A minibinder against Nonomuraea arsenate reductase

The starting design was a helical minibinder of 86 residues, set against arsenate reductase from Nonomuraea. All structures and effects described here come from computational prediction, not measurement.

Target sequence: MEIWINPACSKCRSALSVLDAEAAEYTVRRYLDDPPDEAEIREVLTRLGLEPWDIARTGEARAAELGMDAWPRDAQTRDRWICALAEHPILIQRPIITADDGSAVIGRSEEAVRDALSRPSPGDAGA

Starting design: DAEVEAFFEEVVRNPSEYYSNPVFKFYFNRFIRYYFWRRAVRRKLRRALRRGASRRRIRRYRRKLRFARRQIFFYYLILRIVLAAQ

This is the structural model for those sequences.
Amino acid sequence: MEIWINPACSKCRSALSVLDAEAAEYTVRRYLDDPPDEAEIREVLTRLGLEPWDIARTGEARAAELGMDAWPRDAQTRDRWICALAEHPILIQRPIITADDGSAVIGRSEEAVRDALSRPSPGDAGA
Amino acid sequence: DAEVEAFFEEVVRNPSEYYSNPVFKFYFNRFIRYYFWRRAVRRKLRRALRRGASRRRIRRYRRKLRFARRQIFFYYLILRIVLAAQ
């Protein structure tokens, strides 16, 4: 499993504490230092079952500078939202946990983090 | 398989065109679980090889990769049939 971390974010630190308490095996991605490109953002949105405006931190100063609150949330603007997330990774909601079952979660609660740990791999007998 | 990869990229780029069909969405959710799980297993296999893991562990990962490839292709074929029936 991989977790996208901003160390300054308290929700990220809380998610790491839960993973460590469960002795989970995971890798950390510092996505502000190693940002996703548009293709990776499209993939993670697919794993989340979400749209780019669902994971955009529109309360950020950068979002205000771009006028993102006025952007439509439709198929015609979807690529504009994805481009903004790729160019300005601070806008990406965190932490993101990519689970071993091929799904993903936004790990902003202990319940969400524990849910990601409880998902069986598709090839396991317990599926 | 280049055809399966091109298909994945097309749907991921244009999900609204495909997700309006609930049968497509249902089978595509199965497809992406195996698609990303194969990527995770491949990563674990590479790590196990670098660390000199046991032959039994390496064989287990290789079986999982073969199973994942079969499932990905199986759901790809279903999805192609679903699209053709539209």

The binder's first helix and following loop lay against target R42, E43, T46 and R78. In its second helix, F36 packed against target E43, R47 and G102, while Y34 and W37 met the loop around target P122. Binder R39, K44 and K64 formed salt bridges with target E43, D100 and D124, respectively.

1. Predicted binding improved after R to Y at position 13 and W to Y at position 37. Binder R13 had sat near the similarly charged target R42; tyrosine packed against it instead, plausibly relieving repulsion. Binder Y37 kept target P122, trading S121 and G123 for D101. Neither substitution was tested alone, and both entered the working design.

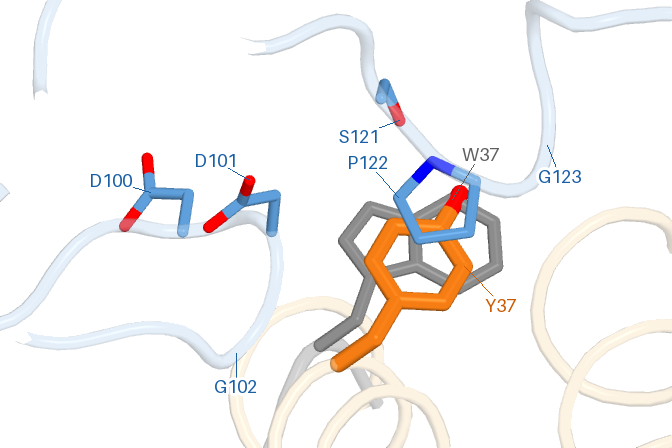
W to Y at position 37 near target D101 and P122, with the old side chain gray, the new one orange and target residues blue. Throughout, dashed lines are the polar contacts of just the one model drawn; the discussion ignores those that don't recur across predictions.

2. The predicted change for P to E at position 15 and F to H at position 36 was a large decrease in binding. No reliable pose emerged. Binder P15 had rested on target R78, and F36 on target E43, R47 and G102, so more polar replacements may have undermined either patch.

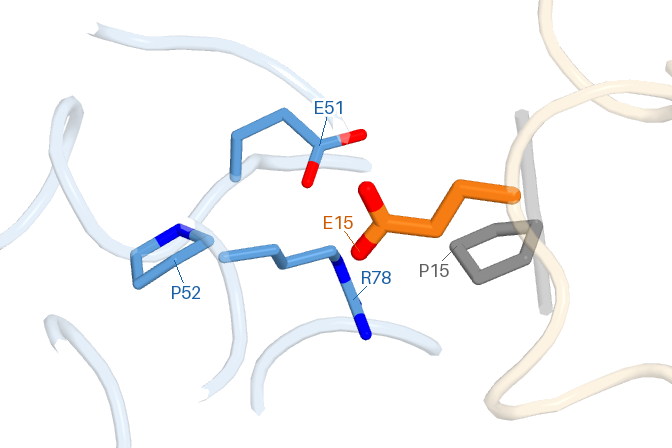
P to E at position 15, overlaid on the earlier pose, near target E51, P52 and R78.

3. The variant with E to N at position 5 and F to H at position 67 was predicted to bind about as strongly as the working design. Position 5 had no stable contact either way. Histidine only grazed target P122 and G123, where phenylalanine had packed, while binder R33 gained a hydrogen bond to the target D101 backbone. Neither substitution was kept.

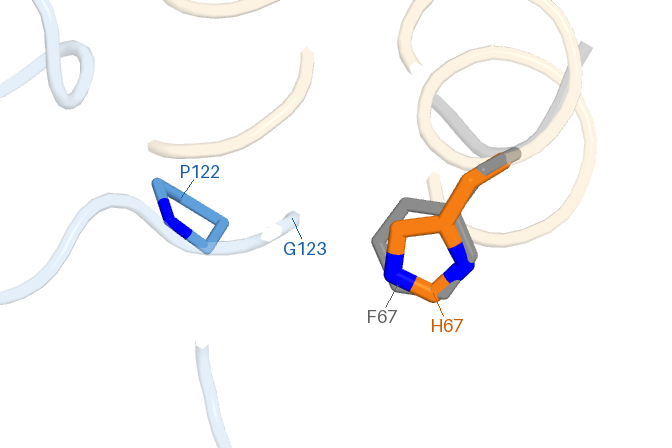
F to H at position 67 beside target P122 and G123.

4. F to V at position 36 and A to H at position 40 left a much weaker predicted binder, with no dependable placement. Valine probably could not span the surface that phenylalanine had covered, and histidine may have fitted poorly where alanine had met target D100.

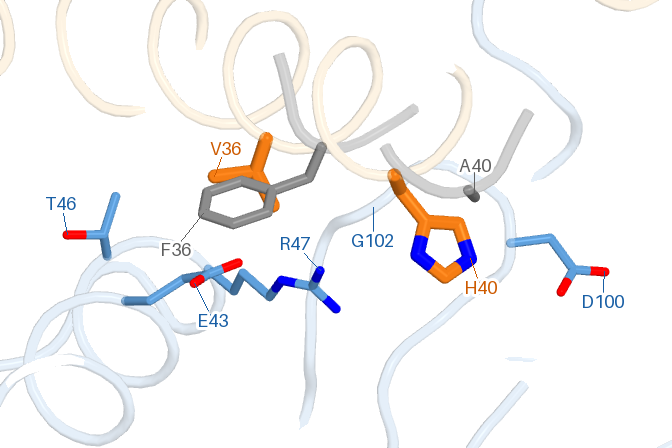
F to V at position 36 and A to H at position 40, with target E43, R47, D100 and G102.

5. With F to Y at position 8 and P to L at position 15, predicted affinity fell sharply, and the pose became uncertain. Binder F8 had only brushed target E43. Suspicion therefore fell more on losing the proline, whose ring met target R78 and may have stiffened the loop.

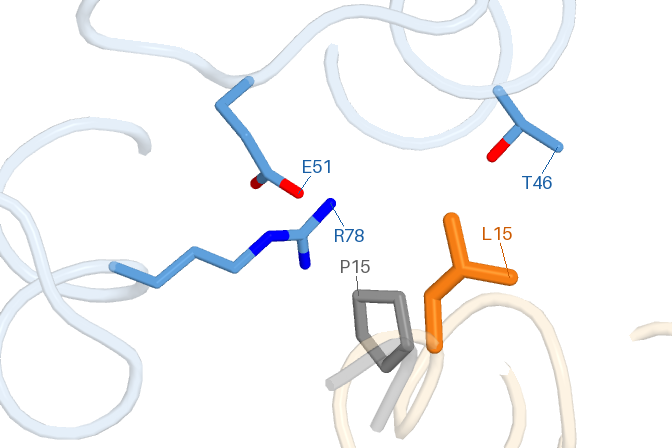
P to L at position 15 near target T46, E51 and R78.

6. Predicted binding remained comparable after Y to T at position 34. Threonine scarcely reached target P122, where tyrosine had packed, but binder Y13 gained backbone hydrogen bonds to target R42 and R78. The ring seemed dispensable, although the substitution was not adopted.

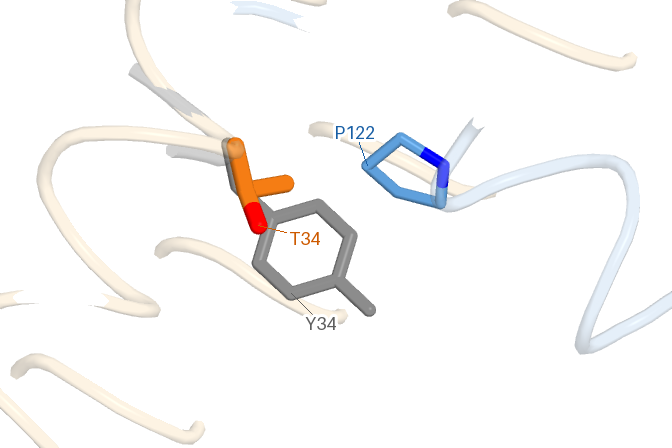
Y to T at position 34 beside target P122.

7. For Y to K at position 19 and R to L at position 39, the prediction was a large drop in binding. Lysine exchanged a glancing contact with target T46 for a salt bridge to target E51. Leucine lost the bridge to target E43 and found no steady partner, suggesting that the new charge pair could not replace the old one.

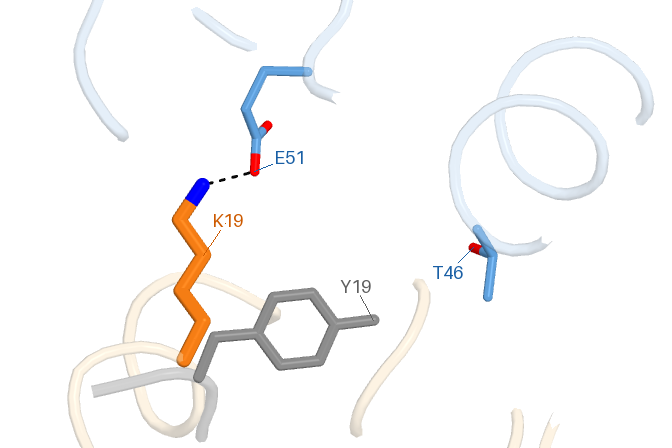
Y to K at position 19 near target T46 and E51.

8. The variant with V to A at position 12 and R to P at position 33 was predicted to bind far less strongly than the working design. It could not be placed reliably. Binder V12 had packed against target R42 and T46, and R33 had paired with target D101. Proline lacks a backbone amide hydrogen, so it may also have disrupted the second helix.

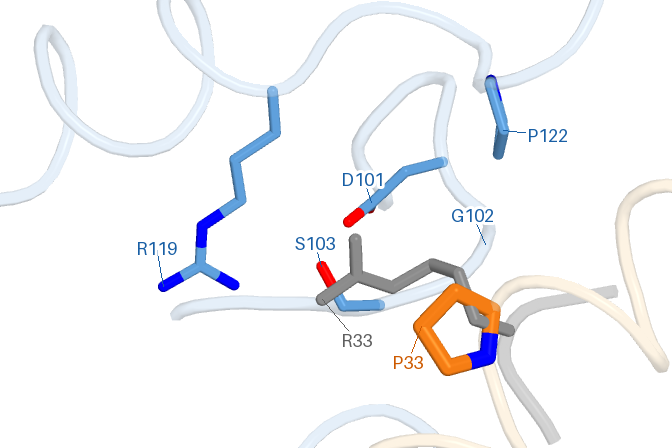
R to P at position 33 near target D101, G102 and S103.

9. Y to D at position 13 and S to F at position 16 made a weaker predicted binder. Aspartate formed a salt bridge with target R42, and phenylalanine packed against target W53, D74, A75 and R78, where serine had only skimmed A75. These gains did not explain the decline; losing tyrosine's packing on R42 may have mattered more.

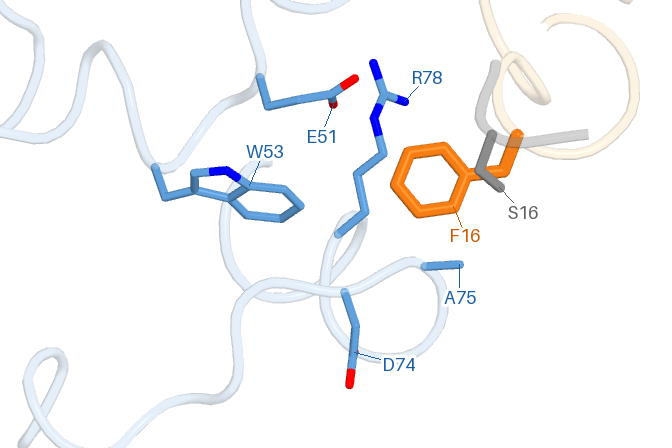
S to F at position 16 among target W53, D74, A75 and R78.

10. With Y to E at position 13 and I to T at position 32, predicted affinity fell. Glutamate hardly met target R42 despite its opposite charge, and threonine kept target T46 but lost R47. Taken with trial 9, this hinted that R42 was better served by a ring than by an acid.

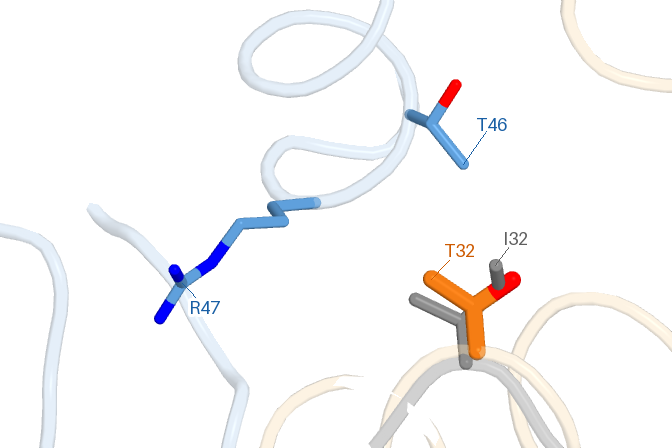
I to T at position 32 beside target T46 and R47.

11. Predicted binding deteriorated after F to I at position 8 and F to M at position 67. Isoleucine lost the faint contact with target E43, and methionine kept target G123 but not P122. Binder I32 and A40 also lost their packing on target R47 and D100, respectively, suggesting a wider loosening.

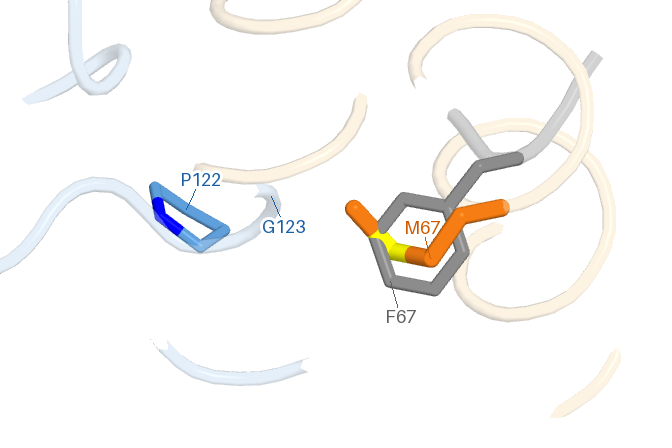
F to M at position 67 beside target P122 and G123.

12. Y to K at position 13, S to N at position 16, F to V at position 36 and R to V at position 43 produced a large predicted decrease in binding. The binder shifted pose, and none of the four held a stable contact. Losing the packing of binder Y13 and F36 was a plausible cause, since S16 and R43 had only grazed the target.

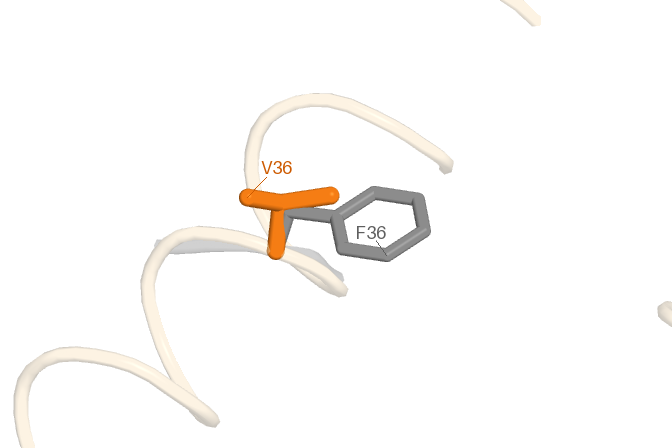
F to V at position 36, with the old binder overlaid on the new pose and no target residue close enough to draw.

13. The variant with Y to N at position 19 and Y to D at position 37 was predicted to bind much more weakly than the working design, and no trustworthy pose was found. Binder Y19 had been marginal, but Y37 had packed against target D101 and P122. Aspartate there removed the ring and may have been repelled by target D100 and D101.

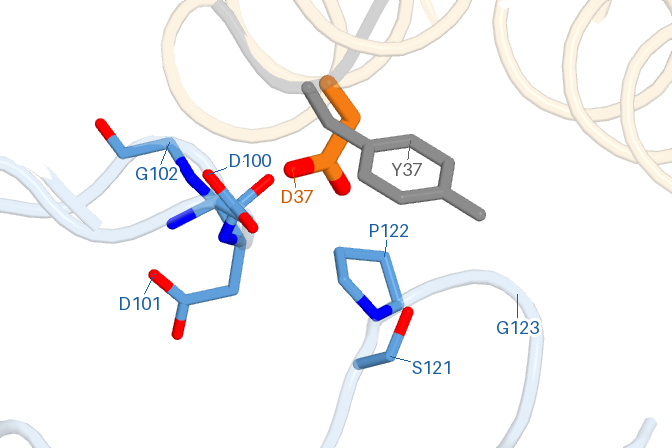
Y to D at position 37, overlaid on the earlier pose, near target D100, D101 and P122.

14. F to W at position 28, N to Q at position 29, I to T at position 32 and K to R at position 64 gave a stronger predicted binder. Tryptophan packed against target T46, which phenylalanine had merely brushed, and threonine kept T46 while giving up target R47. Glutamine just reached target G49, and arginine lost a faint contact with target D124. The larger ring may have helped, but its effect was not isolated. All four joined the working design.

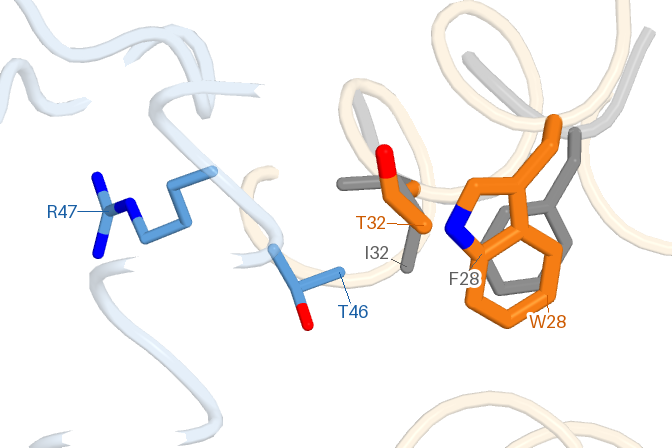
I to T at position 32 and F to W at position 28, beside target T46 and R47.

15. With F to Y at position 8, V to I at position 12, P to A at position 15 and Y to F at position 37, predicted affinity fell. Positions 8 and 37 kept their contacts. Isoleucine lost its packing on target R42, though it gained a backbone hydrogen bond to target R78, while alanine scarcely reached R78. Thinner packing on these arginines was a possible cause.

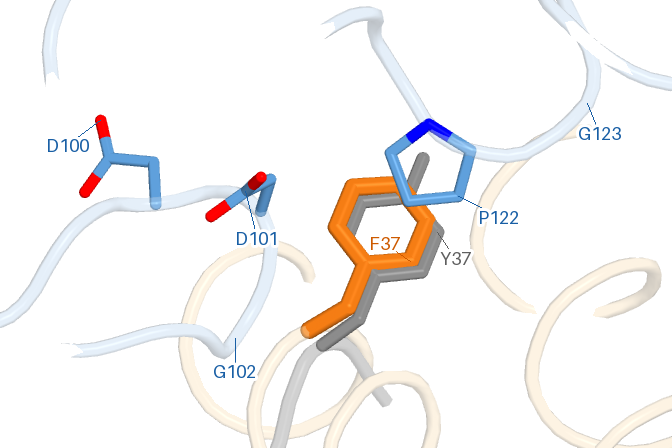
Y to F at position 37 near target D101 and P122.

16. Predicted binding deteriorated greatly after V to D at position 12, Y to Q at position 13, R to W at position 33 and K to R at position 44. The binder moved, with aspartate meeting target A8 and R94, and tryptophan target R30. The old packing on target R42 and T46 and the bridges to target D100 and D101 were gone, so blame could not be apportioned.

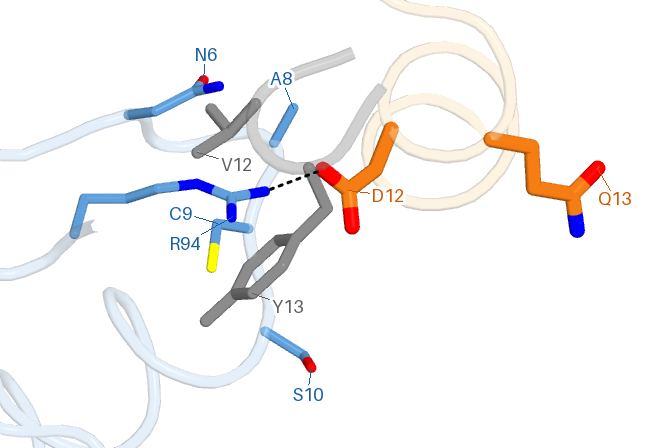
V to D at position 12 and Y to Q at position 13, with the old binder overlaid on the new pose, near target A8 and R94.

17. The predicted change for S to P at position 20 and F to H at position 67 was an increase in binding. Position 20 made no steady contact either way, and histidine kept target G123 but lost P122, so the contacts did not explain the gain. Proline may have steadied the loop, since the histidine had brought no evident gain in trial 3, albeit in a different background. Both were carried forward.

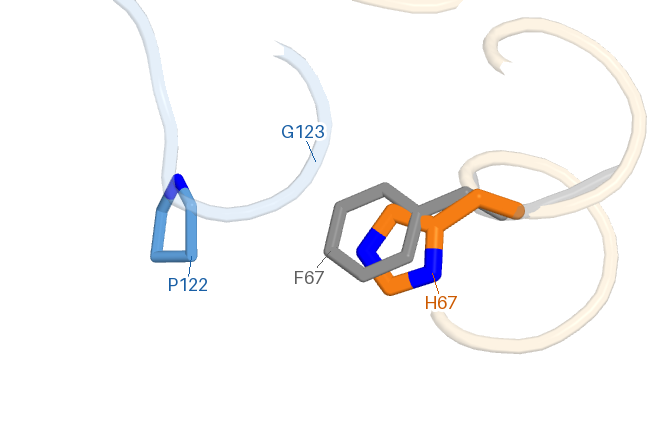
F to H at position 67 beside target P122 and G123.

18. The variant with A to E at position 40 was predicted to bind more strongly than the working design. Glutamate retained alanine's packing on target D100 and added a salt bridge to target R47, which apparently outweighed the like charge of D100. Binder F36 also gained contact with target T46, and Y37 with target S121. The substitution was kept.

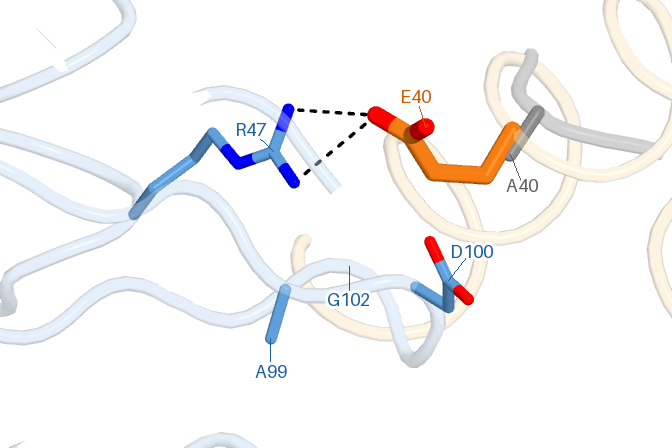
A to E at position 40 near target R47 and D100.

The best design combined the substitutions from trials 1, 14, 17 and 18. It had a confidently modelled interface and was predicted to bind far better than the starting design.

Final design: DAEVEAFFEEVVYNPSEYYPNPVFKFYWQRFTRYYFYRREVRRKLRRALRRGASRRRIRRYRRRLRHARRQIFFYYLILRIVLAAQ

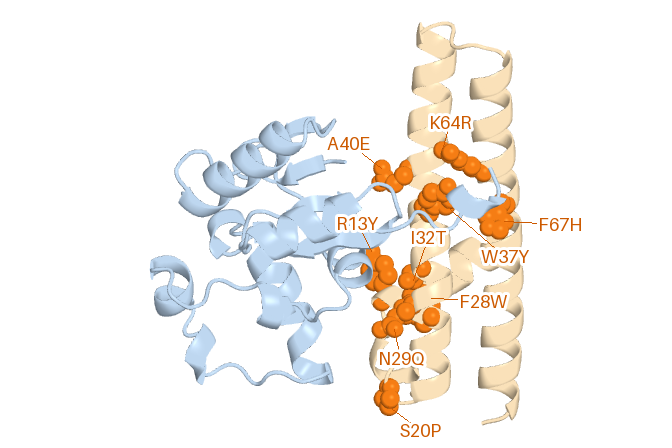
The final complex, with the target pale blue, the binder pale orange and side chains that differ from the start as orange spheres.

For this target, the predictions favor uncharged packing around its R42, T46 and R78, supplied by binder V12, Y13, P15, W28 and T32. They favor aromatic rings at binder position 36, across target E43, T46, R47 and G102, and at position 37, against target D101 and the P122 loop. Around these, they favor complementary charges: binder R33, R39 and K44 facing target D101, E43 and D100, and binder E40 facing target R47. Position 34 could do without its ring, and position 67 accepted histidine.

The predictions argue against charge at binder position 13, replacing P15 or F36, an acid at position 37, proline at position 33 and giving up the R39 bridge. These cautions remain inferences, because each came from substitutions made together.